The starting design is a nanobody that sets all three of its binding loops, CDR1 to CDR3, against a largely helical patch of its target, a helix-turn-helix DNA-binding domain protein from Ruthgordonvirinae. All structures and outcomes here are computed rather than measured, and may be mistaken.

Target: MIETATLRIDYDEVRKAMKRNGIRSVQTLADDWIGVSLSTLNRQLCGREAPTHAVIAGLVSRLGIRYDRLLVLHDDAVPPASSKKTRTVAA

Starting nanobody: QVQLVESGGGLVQPRGSLRLSCAASGFTSSIFLVSWYRQAPGKEREMVSTIYISSGLTNYSDSVKGRFTISRDNAKNTVYLHMNSLKPEDTAVYYCNAFTRSSEPWGQGTQVTVSS

Predicted starting complex, target first:
């Protein structure tokens, strides 16, 4: 109901994990490692869409990315309490 | 907001080559990936190639693999599509598309015609 913050995927961590696992394309990651459409994965990797359970689970379990490295809390509306860790996606 | 301008289209003979350019302006640091699409008359628009801006990773449709190369010049905020071994079936309007966190701006397109 109330939207004060969103989770985002740290694409740089995904890219590093792809290199470690020999995954050479985002298409292969989507099709063979996670099992979602490329369009769905792109929306979540760029932060347009909140990451889904399936994508998070695939990245953590199949690519071996730690939760605390993979997910970044992005606070679109800061509550009276202090803001939490955020990361800016660089172009 | 991001604006895209395509250039480089034209009339070319079969087996010829062309290089398309997609010049980006505005808030270009927000671009996650750039894709080239094409649409021939009476057909659905189809993906041709994609480049992920920060990683440099690329994808190609099966119909263009081995003939087309997508690349990026960071200094010029420009993405290129180098098309080799052109065939009449490559005739289409070519569009570039940027995929950002909040939007998917399109260019206006550039016509490529491969004559017989």
């Amino acid at each position: 109901m109330i939207e004060t913050a969103t989770l985002r995927i740290d694409y740089d961590e995904v890219r590093k994990a792809m290199k470690r696992n020999g995954i050479r394309s985002v298409q292969t990651l989507a099709d063979d490692w996670i099992g979602v459409s490329l369009s769905t994965l792109n929306r979540q990797l760029c932060g347009r869409e909140a990451p889904t359970h399936a994508v998070i689970a695939g990245l953590v379990s199949r690519l071996g990315i730690r939760y605390d490295r993979l997910l970044v809390l992005h606070d679109d509306a800061v509550p009276p309490a202090s803001s939490k860790k955020t990361r800016t996606v660089a172009a | 907001q991001v604006q895209l301008v395509e250039s480089g289209g034209g009339l070319v003979q079969p087996r010829g080559s062309l290089r398309l350019s997609c010049a980006a302006s505005g808030f270009t640091s927000s671009i996650f990936l750039v894709s080239w699409y094409r649409q021939a008359p009476g057909k659905e628009r189809e993906m041709v190639s994609t480049i992920y801006i920060s990683s440099g990773l690329t994808n190609y449709s099966d119909s263009v693999k081995g003939r087309f190369t997508i690349s990026r010049d960071n200094a010029k905020n420009t993405v290129y599509l180098h098309m080799n071994s052109l065939k009449p079936e490559d005739t289409a309007v070519y569009y570039c598309n940027a995929f950002t966190r909040s939007s998917e701006p399109w260019g206006q397109g550039t016509q490529v015609t491969v004559s017989s």

Numbering runs sequentially along each chain, without an antibody scheme. In CDR1, Phe32 rests against the target's Tyr11, Leu45 and Cys46, and Leu33 against its Asn42. In CDR2, Tyr52 meets target Val26 and Asn42, Ser55 meets Tyr11 and Arg15, and Leu57 meets Met18. CDR3 lies along the target's stretch from Asn42 to Arg48, where binder Glu104 forms a salt bridge with Arg48. Every substitution below is made in the binder's current lead, the best design so far.

## Mutant 1: positions 99 and 102

What happens when CDR3 takes Phe99 to Thr and Ser102 to Gln?

Result: The mutant scores above the starting design. Phe99 packs against target Asn42, Arg43, Cys46 and Arg48, whereas the smaller threonine only grazes Cys46. In exchange, Gln102 makes a backbone hydrogen bond with target Arg48, which serine merely brushes. Over in CDR2, Asn59 gains hydrogen bonds to the backbone of target Val26 and Gln27. These polar contacts may outweigh the lost packing, though neither substitution can take the credit alone. Both carry forward.

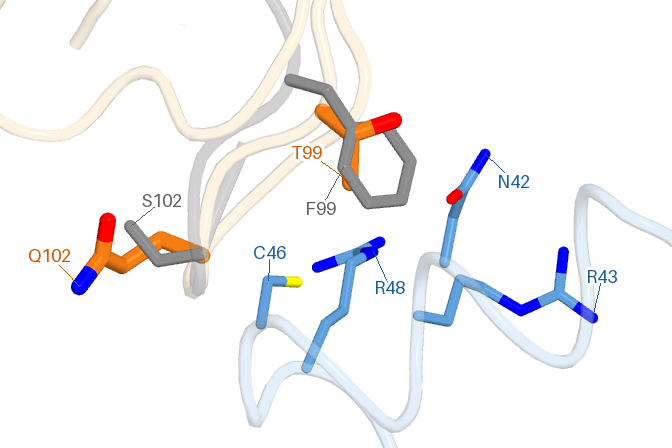
Phe99 to Thr and Ser102 to Gln, with old side chains gray, new ones orange, and target Asn42, Arg43, Cys46 and Arg48 blue. In every panel, a dashed line is a polar contact in that particular model; the text goes by what most predictions agree on, which may be fewer bonds.

## Mutant 2: positions 57 and 101

How about Leu57 to Ile in CDR2 with Arg101 to Lys in CDR3?

Result: It ranks far worse than the current lead and has no reliable placement on the target. In the lead, Leu57 touches target Met18, while Arg101 packs against target Arg8 and hydrogen bonds to the Cys46 backbone. Both substitutions preserve chemical character, so exact shape may matter at one or both sites.

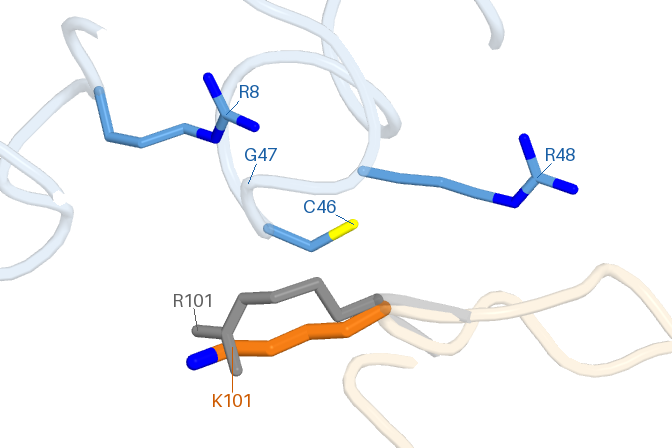
Arg101 to Lys beside target Arg8, Cys46, Gly47 and Arg48.

## Mutant 3: positions 32 and 101

What follows from Phe32 to Val in CDR1 and Arg101 to Gln in CDR3?

Result: The modelled interface deteriorates sharply, so the lead stays. The mutant's position is uncertain, but valine is probably too short to replace a ring that spans target Tyr11, Leu45 and Cys46. Glutamine removes a positive charge near target Arg8; any relief this brings fails to rescue the pair.

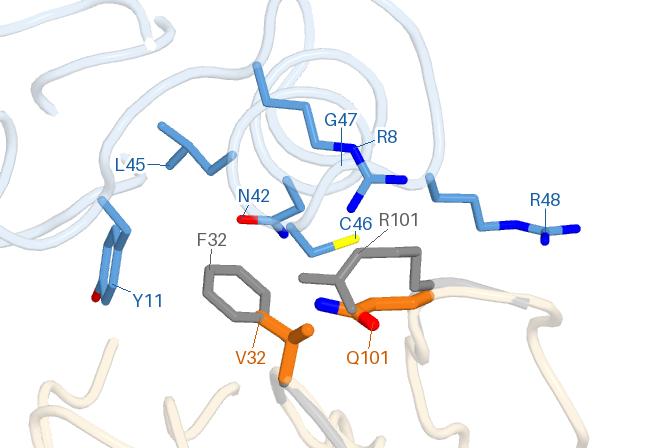
Phe32 to Val and Arg101 to Gln, overlaid on the lead's pose near target Arg8, Tyr11, Leu45 and Cys46.

## Mutant 4: positions 103 and 104

How does CDR3 respond to Ser103 to Gly and Glu104 to Asn?

Result: The pair scores far below the lead and is dropped, with no dependable pose to inspect. In the lead, Ser103 hardly reaches the target, but Glu104 lies against target Arg43 and pairs with Arg48. Neutral asparagine cannot form that salt bridge, and glycine may also loosen the loop.

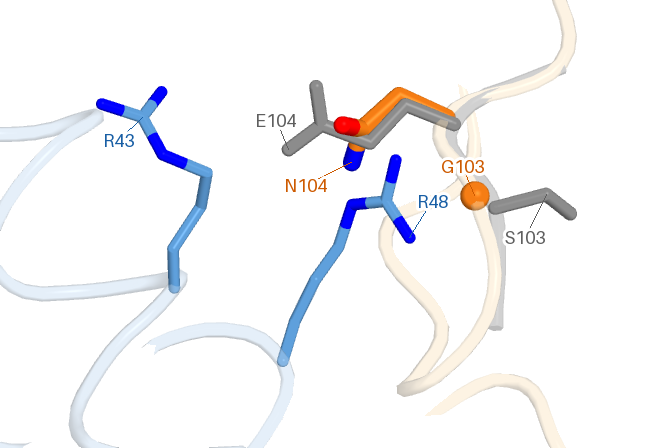
Ser103 to Gly and Glu104 to Asn, overlaid on the lead's pose beside target Arg43 and Arg48.

## Mutant 5: position 54

What does Ser54 to Gln do in CDR2?

Result: The ranking is essentially unchanged, and the lead keeps serine. Ser54 only skims target Tyr11, and the longer glutamine finds no consistent partner, so little seems to be lost or gained.

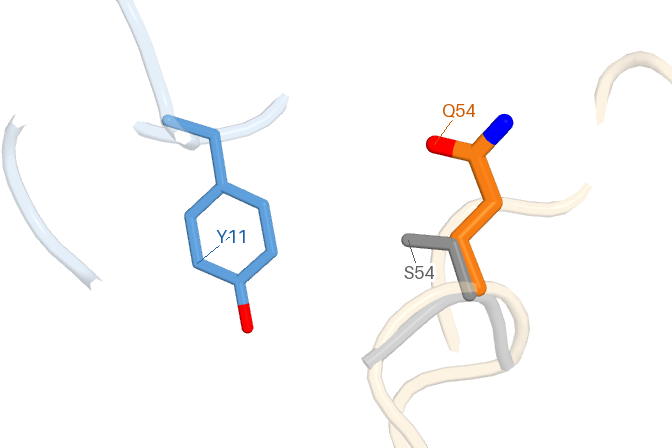
Ser54 to Gln next to target Tyr11.

## Mutant 6: positions 101 and 104

What if CDR3 carries Arg101 to Glu and Glu104 to Trp?

Result: This mutant ranks far worse and is set aside, its binding geometry unresolved. Glutamate could in principle attract target Arg8, but it cannot donate arginine's hydrogen bond to the target's Cys46 backbone. Tryptophan, meanwhile, gives up the salt bridge to target Arg48. Either loss could be responsible.

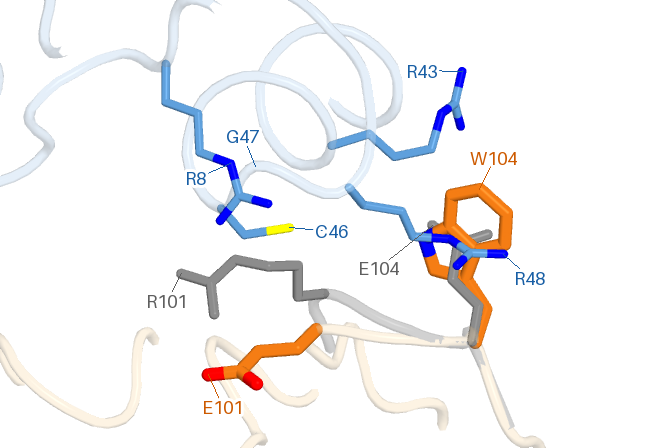
Arg101 to Glu and Glu104 to Trp, superimposed on the lead's pose near target Arg8, Arg43, Cys46 and Arg48.

## Mutant 7: position 100

How does Thr100 to Trp, also in CDR3, fare?

Result: It scores far below the lead, so threonine stays. Thr100 touches target Cys46 and Arg48 only lightly, and the mutant cannot be placed with confidence, so contacts do not explain the drop. The bulky ring may disturb the loop's shape.

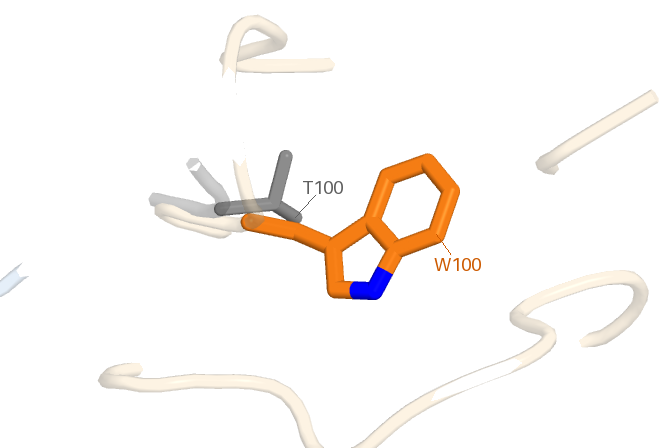
Thr100 to Trp, overlaid on the lead's pose, with no target residue near enough to draw.

## Mutant 8: position 55

What comes of Ser55 to Met in CDR2?

Result: It scores about level with the lead and is not kept. Methionine trades serine's hydrogen bond to target Tyr11 for added packing against Arg15. Elsewhere, binder Ser54 and Thr99 gain packing, while Asn59 loses its hold on target Gln27. The changes appear to cancel.

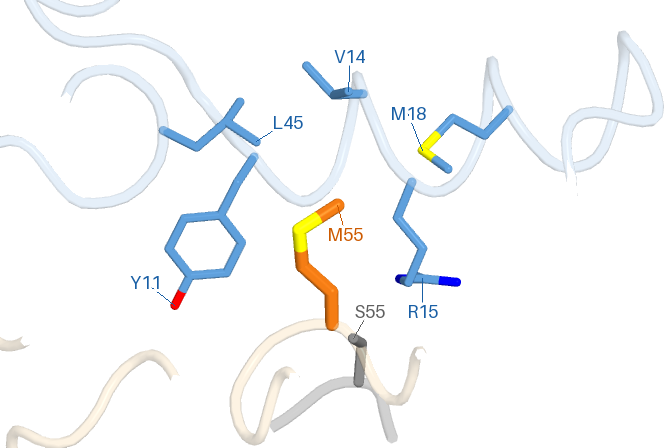
Ser55 to Met among target Tyr11, Arg15 and Met18.

## Mutant 9: positions 54 and 55

What happens when CDR2 combines Ser54 to Gln with Ser55 to Tyr?

Result: The modelled interface improves, making this the current lead. Both new side chains hydrogen bond to target Asp12, and the tyrosine lies against Tyr11 and Arg15 on the same helix. Binder Leu57 also picks up Arg15, although Asn59 loses its bond to target Val26. Since Gln54 alone makes no clear difference, the gain probably comes from tyrosine or from the combination.

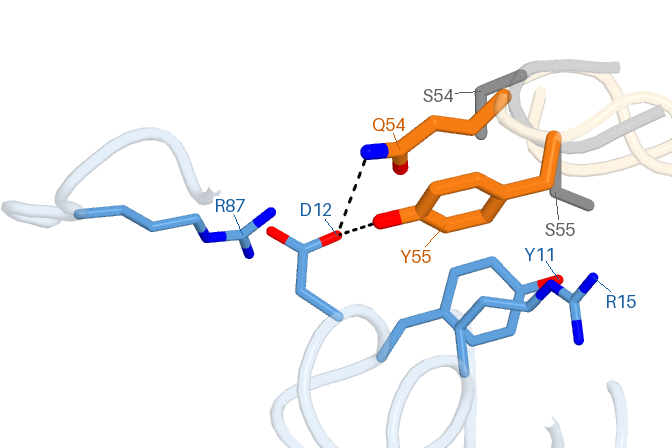
Ser54 to Gln and Ser55 to Tyr beside target Tyr11, Asp12 and Arg15.

## Mutant 10: positions 32 and 103

How about Phe32 to Ile in CDR1 with Ser103 to Gly in CDR3?

Result: The mutant ranks far worse and is discarded, with no convincing fit to the target. Isoleucine is hydrophobic but lacks the broad ring that covers target Tyr11, Leu45 and Cys46. That echoes the valine mutant, though glycine's flexibility could also contribute.

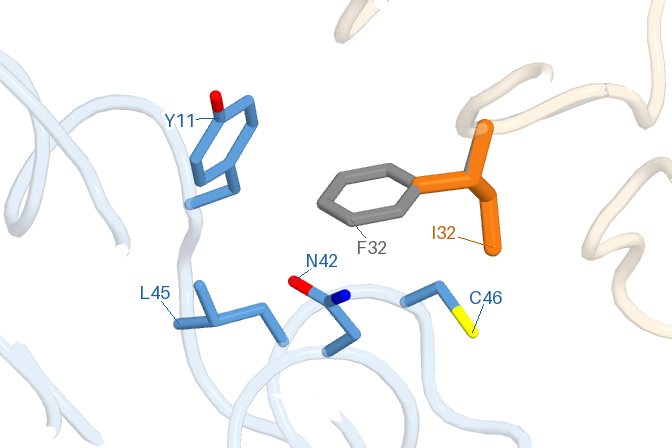
Phe32 to Ile, superimposed on the lead's pose near target Tyr11, Leu45 and Cys46.

## Mutant 11: positions 52 and 57

What do Tyr52 to His and Leu57 to Val do in CDR2?

Result: Together they score far below the lead, which stands. There, Tyr52 packs against target Val26 and Asn42 and hydrogen bonds to the latter, while Leu57 leans on target Arg15. The shorter replacements may not reach these partners, but the mutant's pose is too uncertain to tell.

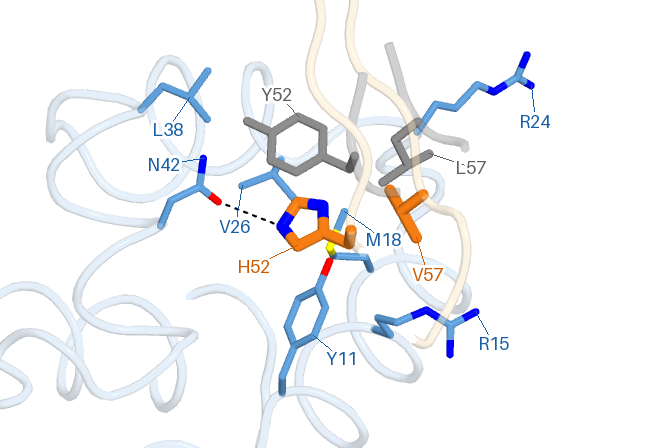
Tyr52 to His and Leu57 to Val with target Arg15, Met18, Val26 and Asn42.

## Mutant 12: position 52

And Tyr52 to Phe, on its own in CDR2?

Result: The modelled interface deteriorates greatly, leaving no trustworthy pose, and tyrosine is retained. Phenylalanine keeps the ring and removes only the hydroxyl. This suggests that the hydrogen bond to target Asn42 helps anchor the nanobody.

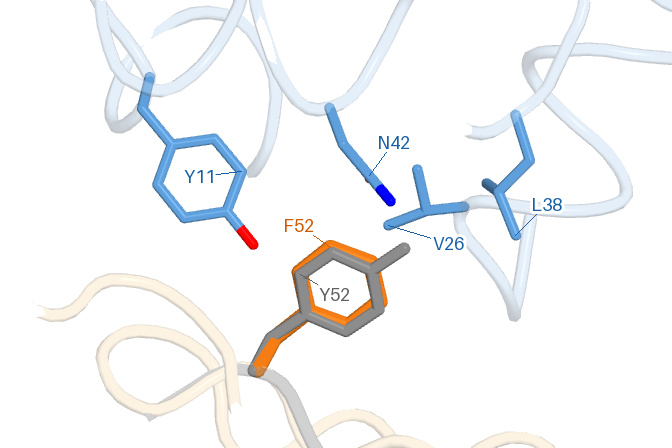
Tyr52 to Phe, overlaid on the lead's pose near target Val26 and Asn42.

## Mutant 13: positions 59 and 104

What follows from Asn59 to Phe in CDR2 and Glu104 to Val in CDR3?

Result: The pair ranks far worse and is not adopted; how it would sit is unclear. In this lead, Glu104 forms salt bridges with target Arg43 and Arg48, which valine cannot do. Asn59 lightly touches the target around Val26 and Gln27, where a phenyl ring might also crowd the surface.

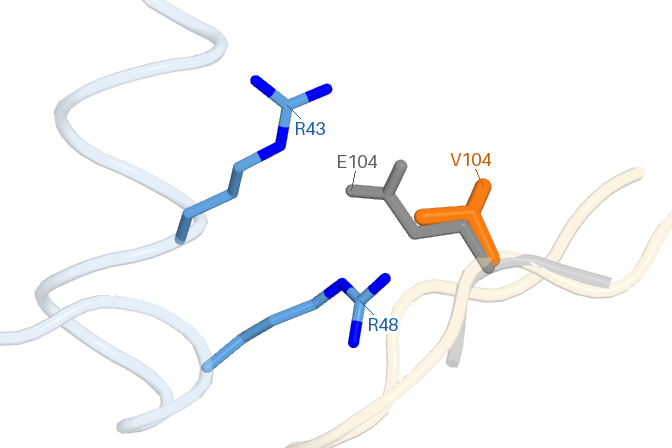
Glu104 to Val, superimposed on the lead's pose beside target Arg43 and Arg48.

## Mutant 14: positions 33 and 52

What if Leu33 to Thr in CDR1 accompanies Tyr52 to Phe in CDR2?

Result: It scores far below the lead, lacks a credible pose and goes no further. Both original residues pack against target Asn42. Phe52 already causes a large drop alone, so little can be learned about threonine here.

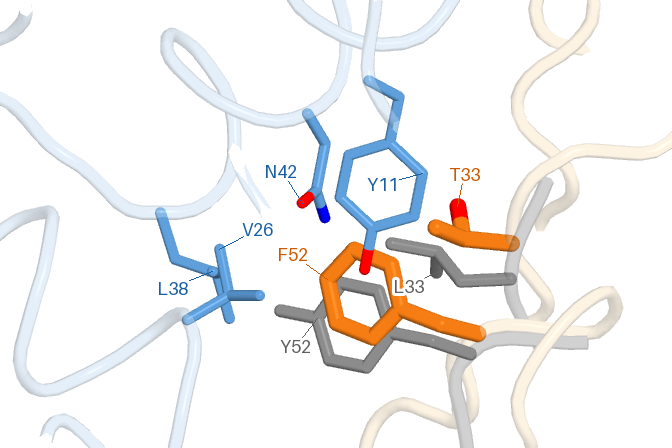
Leu33 to Thr and Tyr52 to Phe near target Val26 and Asn42.

## Mutant 15: positions 55 and 104

How do Tyr55 to Gln in CDR2 and Glu104 to Tyr in CDR3 fare?

Result: The modelled interface deteriorates steeply, with no reliable arrangement, and the lead is unchanged. Gone are the ring against target Tyr11 and Arg15 and the charge facing Arg43 and Arg48. Every Glu104 replacement so far accompanies a large drop, which points toward the charge, though each comes with a second substitution.

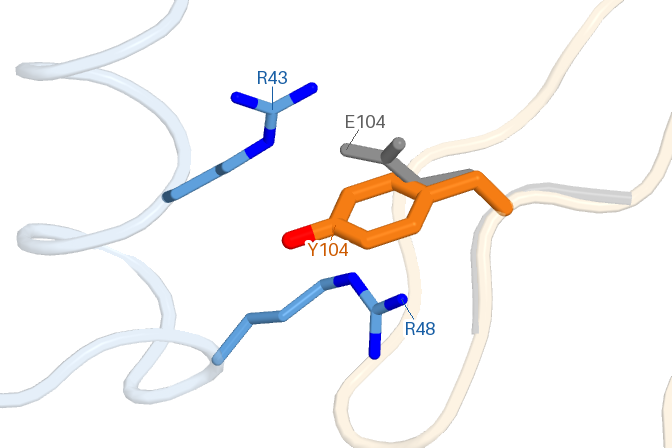
Glu104 to Tyr, overlaid on the lead's pose beside target Arg43 and Arg48.

## Mutant 16: position 55

What does Tyr55 to Gly do in CDR2?

Result: It ranks better and becomes the current lead. Glycine gives up tyrosine's packing and its hydrogen bond to target Asp12, and only brushes Arg15. Its neighbours gain, however: Tyr52 and Gln54 now pack against target Tyr11, and Leu57 against target Met18. Tyrosine apparently offers useful contacts of its own, but glycine may help more by letting the surrounding loop settle against the helix.

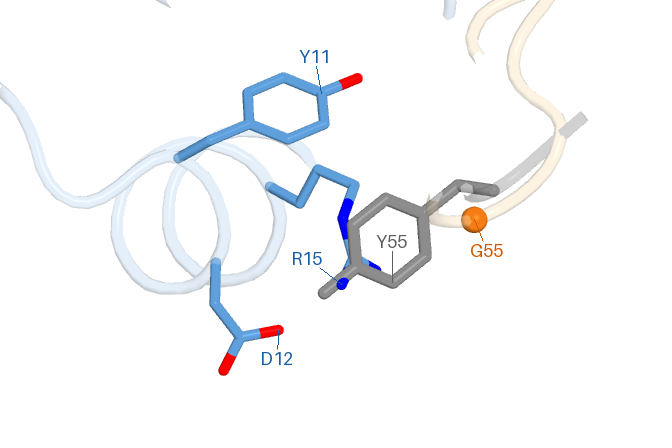
Tyr55 to Gly beside target Tyr11, Asp12 and Arg15.

## What this target wants

Mutant 16 is the best design overall, ranking far better than the start with a confidently predicted interface. Its net substitutions are Ser54 to Gln, Ser55 to Gly, Phe99 to Thr and Ser102 to Gln.

Final nanobody: QVQLVESGGGLVQPRGSLRLSCAASGFTSSIFLVSWYRQAPGKEREMVSTIYIQGGLTNYSDSVKGRFTISRDNAKNTVYLHMNSLKPEDTAVYYCNATTRQSEPWGQGTQVTVSS

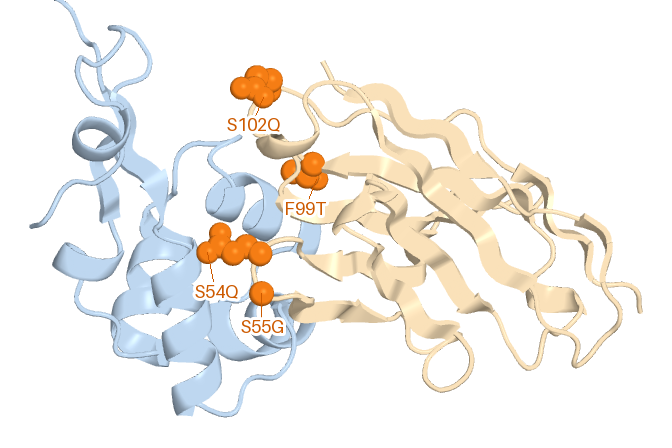
The whole final complex, with the target pale blue, the binder pale orange and side chains that differ from the start as orange spheres.

The predictions favor a tyrosine at binder position 52, with its hydroxyl available to target Asn42. They also favor an aromatic Phe32 against target Tyr11, Leu45 and Cys46, an acidic Glu104 facing Arg48, leucines at 33 and 57, and Arg101 despite the like charge of target Arg8. Those preferences are less certain, because they rest on paired substitutions.

Around this core, the favored design has glycine at 55 beside Gln54, a small Thr99 together with Gln102, and a polar Asn59 bonding to the target's backbone. The predictions argue against removing the Tyr52 hydroxyl or placing tryptophan at 100 and, more tentatively, against shrinking Phe32 or neutralizing Glu104.